User: A tryptophan lies among tyrosines on the strands of this site, in a BAH domain-containing protein from Streptophytina. How does the starting nanobody meet it?

Target: MLYACGGVAVGDCVLMRPAESEKPPYVARVEKIEADHRNNVRVRVRWYYRPEESIGGRRQFHGAKELFLSDHYDVQSAHTIEGKCTVHSFKNYTKLENVGAEDYFCRFEYKAATGGFTPDRVAVYCKCEMPYNPDDLMVQCEGCKDWQVISAVLSCSAPLCCYSDDYKPLATLV

Nanobody: QVQLVESGGGLVQPGRSLRLSCAASGYTISLYYNAWYRQAPGKQRELVASINGRDTTDYADSVKGRFTISRDNGKNTVYLQMNSLKPEDTAVYYCNVDWDEYWGQGTQVTVSS

Advisor: That is target Trp47, and binder Arg54 in CDR2 rests against it. Numbering is sequential along each chain, not an antibody scheme. All structures and binding outcomes here are computed, not measured. Each binder mutant is compared with the incumbent, the best design so far.

User: Quick check on Asn52 to Phe with Arg54 to Leu: gain, loss or wash?

Advisor: A large predicted loss. In CDR2, Asn52 touches target Gln76, while Arg54 lies against target Tyr26, Trp47 and Tyr49 and pairs with Glu53. Leucine cannot form that salt bridge, but the mutant has no reliable pose to confirm a cause.

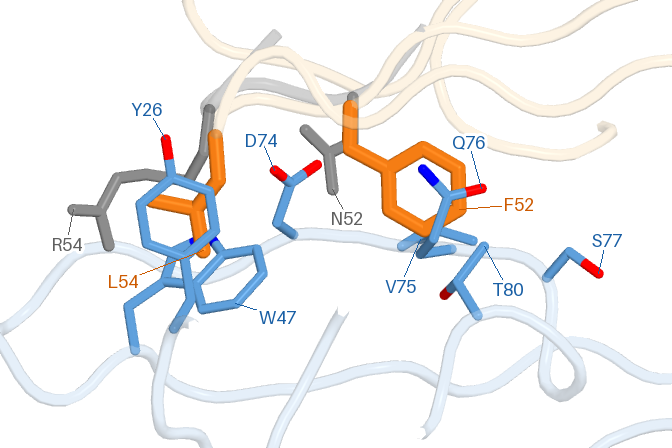
Arg54 to Leu and Asn52 to Phe, overlaid on the earlier pose near target Tyr26, Trp47 and Gln76, with old side chains gray, new ones orange and target residues blue. In every panel, a dashed line is a polar contact in that particular model; the text goes by what most predictions agree on, which may be fewer bonds.

User: Assume Gly53 to Asn and Thr56 to Gln. Is binding predicted to drop?

Advisor: Yes, sharply. Gly53 hydrogen-bonds through its backbone to target Asp74, and Thr56 bonds to target Arg17 and Gln76. The two amides may fit poorly here, though the model cannot place this mutant with confidence.

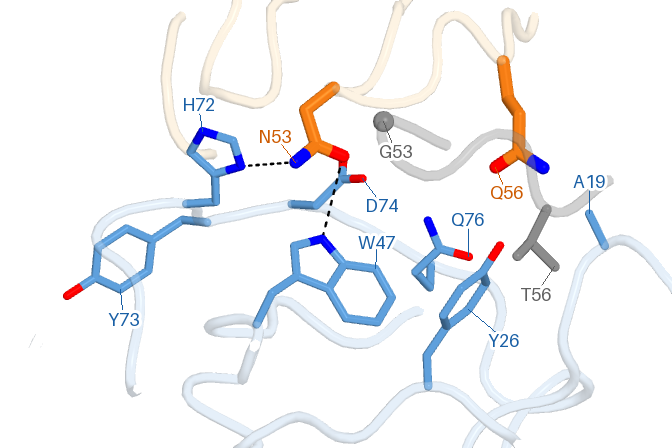
Gly53 to Asn and Thr56 to Gln, with target Trp47, Asp74 and Gln76.

User: Up, down or flat after Tyr33 to Phe and Arg54 to Gln?

Advisor: Down, in the prediction, and the pose shifts. Without its hydroxyl, CDR1 residue 33 loses the hydrogen bond to target Arg42, and it also leaves Gln76. Gln54 bonds to target Gln76 but gives up arginine's aromatic neighbors and salt bridge. Either mutation could be responsible.

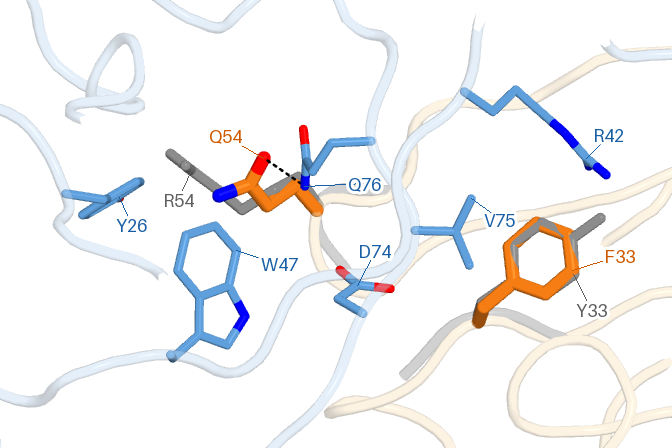
Arg54 to Gln and Tyr33 to Phe near target Trp47, Arg42 and Gln76, with the old binder overlaid on the new pose.

User: Tell me whether Thr56 to Met with Trp99 to Phe is better or worse.

Advisor: Neither; predicted binding is about equal, so the incumbent stays. Met56 trades target Arg17 for Met16, Tyr26, Trp47, Gln76 and Thr80. In CDR3, Phe99 keeps tryptophan's packing but loses its hydrogen bond to target Glu34. A gain and a loss may cancel.

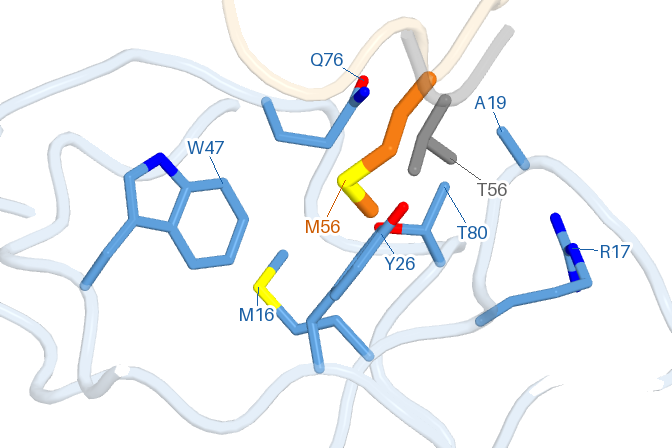
Thr56 to Met, with target Met16, Tyr26, Trp47 and Thr80.

User: My colleague thinks Gly53 to Ser with Thr56 to Ile binds more poorly. True?

Advisor: No, it is predicted to bind far more strongly and becomes the incumbent. Ser53 keeps the backbone bond to target Asp74 and adds side-chain bonds to His72 and Asp74. Ile56 leaves target Arg17 to nestle against Tyr26, Trp47, Gln76 and Thr80. A small hydroxyl seems to suit the polar spot and a branched hydrocarbon the aromatic one, though their contributions cannot be separated.

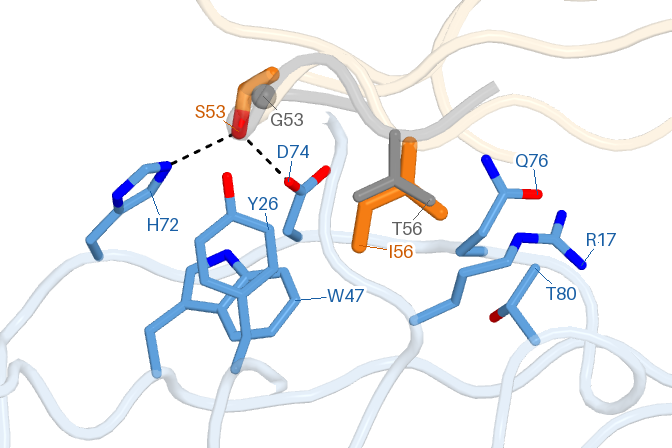
Thr56 to Ile and Gly53 to Ser, with target Tyr26, Trp47, His72 and Asp74.

User: Say we introduce Tyr33 to Phe and Asp58 to Tyr. Gain, loss or no real change?

Advisor: A large modelled loss. Tyr33 now packs against target Arg42, Val75 and Gln76; phenylalanine retains only Val75. In CDR2, Asp58 has a salt bridge to target Arg17 and a hydrogen bond to Ser77, whereas Tyr58 merely grazes target Asn40. Both positions lose contacts, so the blame is unclear.

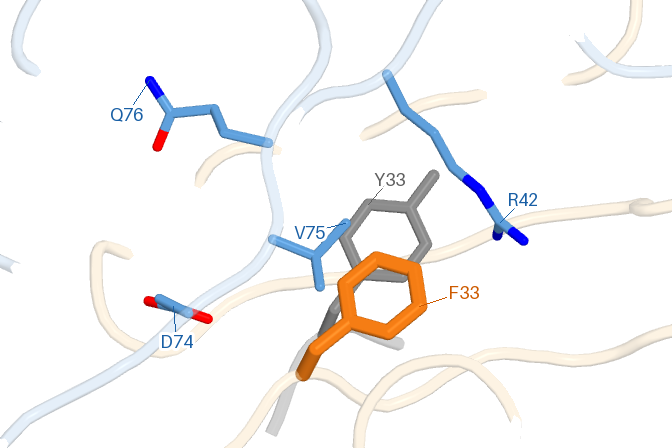
Tyr33 to Phe, with target Arg42, Val75 and Gln76.

User: Ile29 to Val with Asp55 to Ile: gain, loss or wash?

Advisor: A predicted gain, and both carry forward. Neither CDR1 side chain at 29 holds a steady target contact. In CDR2, Asp55 only brushes target Ala19, while Ile55 packs against it. A methyl group plausibly prefers a hydrocarbon neighbor to a charge, but an indirect effect of Val29 remains possible.

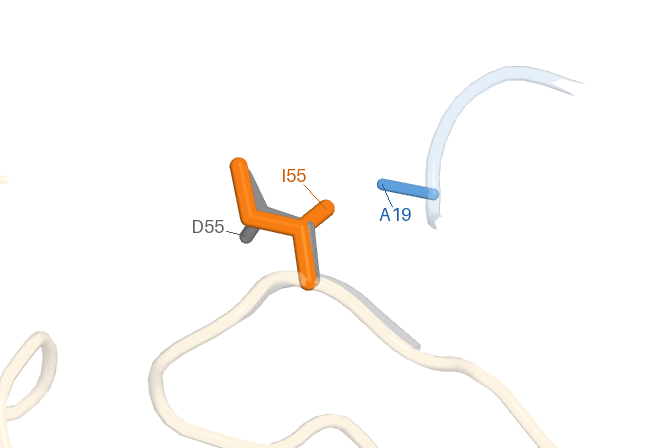
Asp55 to Ile beside target Ala19.

User: Suppose Ser53 to Tyr and Ile56 to Leu. Does predicted binding fall?

Advisor: Yes, a long way. Tyr53 reaches target Tyr49 but gives up serine's side-chain bonds to His72 and Asp74. Of isoleucine's partners, Leu56 keeps only target Thr80. The bulky ring or the different branching may unseat the loop.

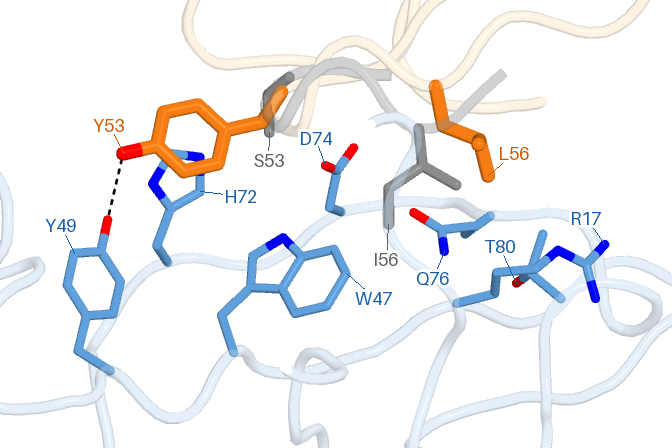
Ile56 to Leu and Ser53 to Tyr, with target Tyr49, His72, Asp74 and Thr80.

User: Up, down or flat after Ile56 to Phe and Asp58 to Glu?

Advisor: Predicted down. Phe56 touches target Gln76 and Thr80 but misses Tyr26 and Trp47. Glu58 keeps the negative charge yet loses the salt bridge to target Arg17. Shape and reach seem to matter beyond chemical class.

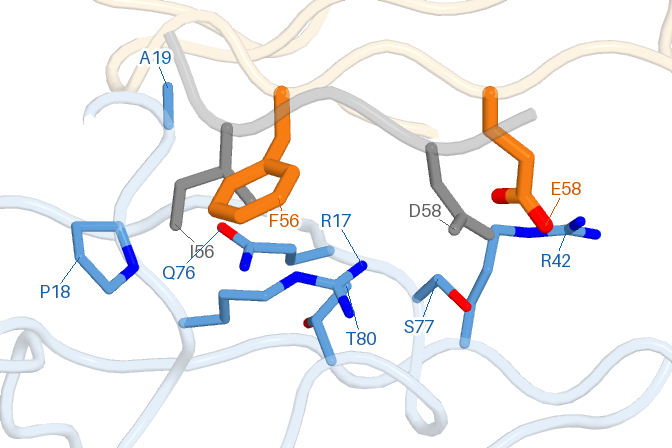
Ile56 to Phe and Asp58 to Glu, with target Arg17, Gln76 and Thr80.

User: Do Tyr33 to Trp and Ser53 to Ala leave binding better or worse?

Advisor: Much worse, as modelled. Trp33 keeps target Arg42 and Val75 but loses Gln76. Ala53, lacking a hydroxyl, retains only the backbone bond to target Asp74. Binder Trp99 also slips off target Glu34 and Arg42, so the disturbance extends beyond the mutations.

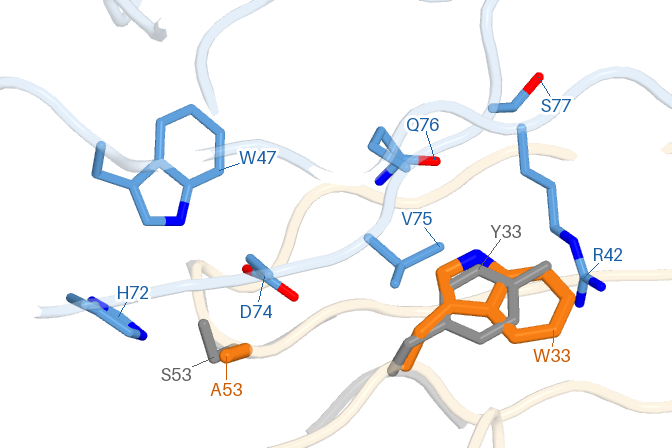
Tyr33 to Trp and Ser53 to Ala, with target Arg42, His72, Asp74 and Gln76.

User: Is my colleague right that Tyr32 to Arg with Ile51 to Asn binds less well?

Advisor: Yes, far less well by prediction, with no dependable pose. Tyr32 in CDR1 has no steady target partner, and Ile51 in CDR2 scarcely meets target Gln76, so contacts do not explain it. These residues may support the nanobody's own loops.

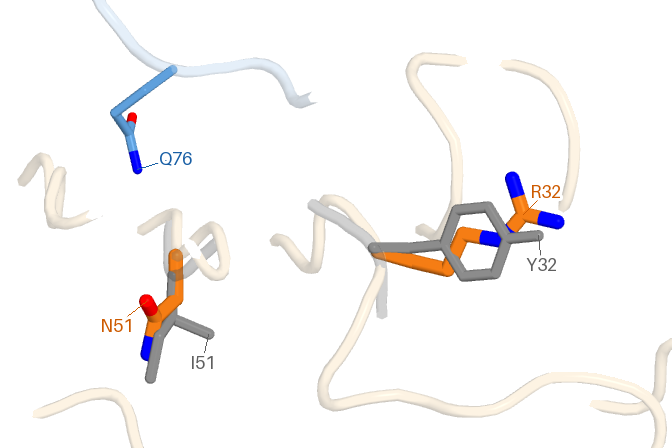
Tyr32 to Arg and Ile51 to Asn, overlaid on the earlier pose near target Gln76.

User: Say we make Tyr33 to Ser and Arg54 to Ile. Gain, loss or little change?

Advisor: A heavy predicted loss, and the pose is uncertain. Serine lacks the ring that covers target Arg42, Val75 and Gln76. Isoleucine lacks the reach and charge with which Arg54 meets target Glu53.

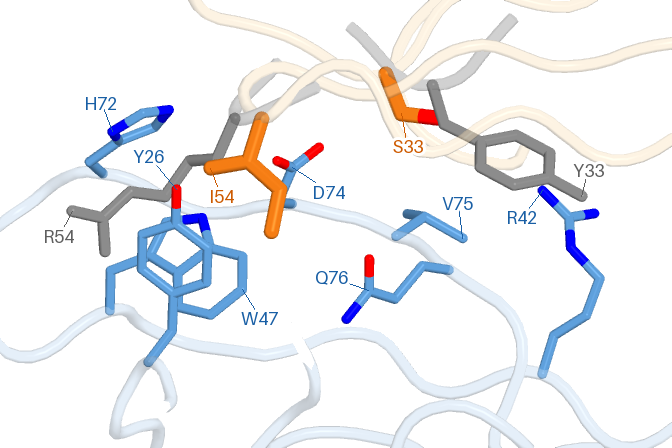
Arg54 to Ile and Tyr33 to Ser, with target Tyr26, Trp47, Arg42 and Val75.

User: Quick check on Tyr33 to Arg with Arg54 to Phe: gain, loss or wash?

Advisor: A large computed loss, without a trustworthy pose. Arg33 would put a positive charge where tyrosine meets target Arg42, which may repel it. Phe54 offers a ring to target Tyr26 and Trp47, but no charge for Glu53.

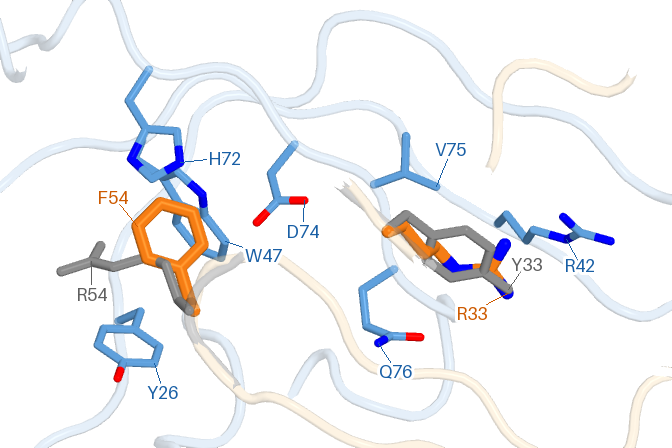
Arg54 to Phe and Tyr33 to Arg, overlaid on the earlier pose near target Tyr26, Trp47 and Arg42.

User: Assume Tyr33 to Phe and Asp58 to Ser. Is binding expected to drop?

Advisor: Yes, steeply. Phe33 again holds only target Val75. Ser58 loses aspartate's links to target Arg17, Ser77 and Thr80 and finds no lasting replacement. Binder Arg54 loses some contacts too.

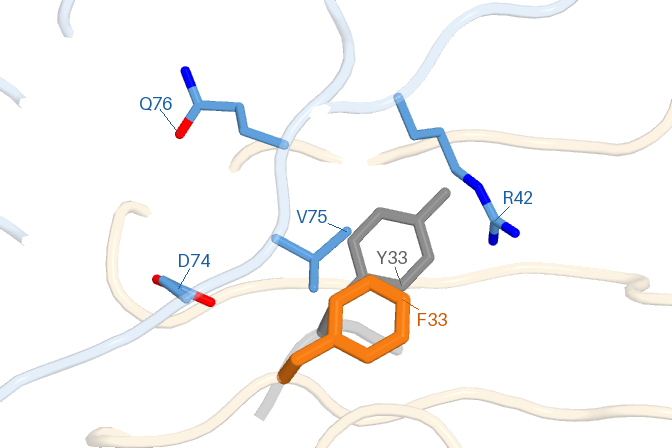
Tyr33 to Phe beside target Arg42, Asp74, Val75 and Gln76.

User: Up, down or flat after Asp58 to Tyr and Asp98 to Glu?

Advisor: Predicted up, giving a new incumbent. Tyr58 gives up the salt bridge to target Arg17 but lies against Ser77, His79 and Thr80. In CDR3, Glu98 keeps the salt bridge to target Arg44 and adds a backbone bond to Arg42. Neither earns sole credit. Tyr58 fared badly alongside Phe33 in an earlier background, so its fit seems to depend on its companions.

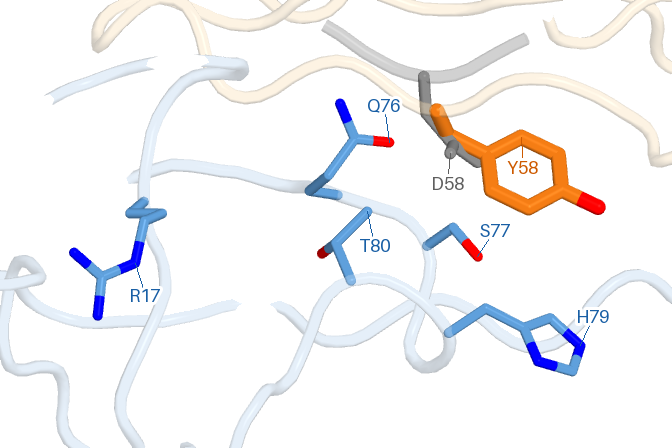
Asp58 to Tyr, with target Arg17, Ser77, His79 and Thr80.

User: Which design is best overall?

Advisor: That one, with a confident modelled interface and far better predicted binding than the start. It carries Ile29 to Val, Gly53 to Ser, Asp55 to Ile, Thr56 to Ile, Asp58 to Tyr and Asp98 to Glu.

Final sequence: QVQLVESGGGLVQPGRSLRLSCAASGYTVSLYYNAWYRQAPGKQRELVASINSRIITYYADSVKGRFTISRDNGKNTVYLQMNSLKPEDTAVYYCNVEWDEYWGQGTQVTVSS

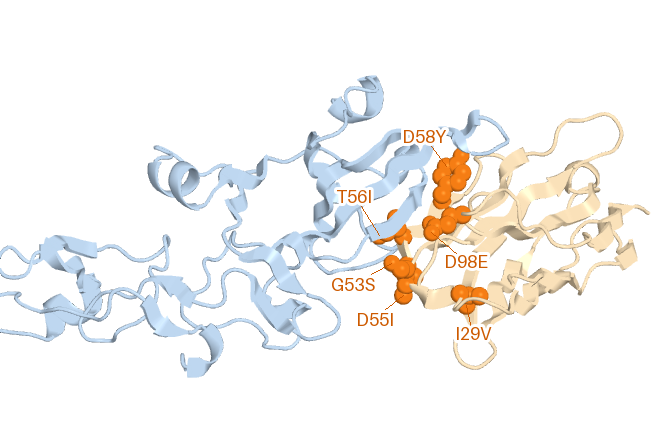
The final complex, with the target pale blue, the binder pale orange and the changed side chains as orange spheres.

User: What does this target want from a binder?

Advisor: The predictions favor an interface centered on CDR2: a small hydroxyl at 53 for target His72 and Asp74, arginine at 54 for the aromatic cluster and Glu53, and isoleucine at 56 against Tyr26 and Trp47. Around these, they favor tyrosine at 33 over target Arg42, Val75 and Gln76, and an acid at 98 for Arg44. A hydrophobic residue at 55 and tyrosine at 58 also appear useful.

They disfavor replacing binder Tyr33 or Arg54, exchanging Ser53 for alanine or tyrosine, putting leucine, phenylalanine or glutamine at 56, and changing Tyr32 and Ile51 together. Since mutations come in pairs, each single-position preference remains an inference.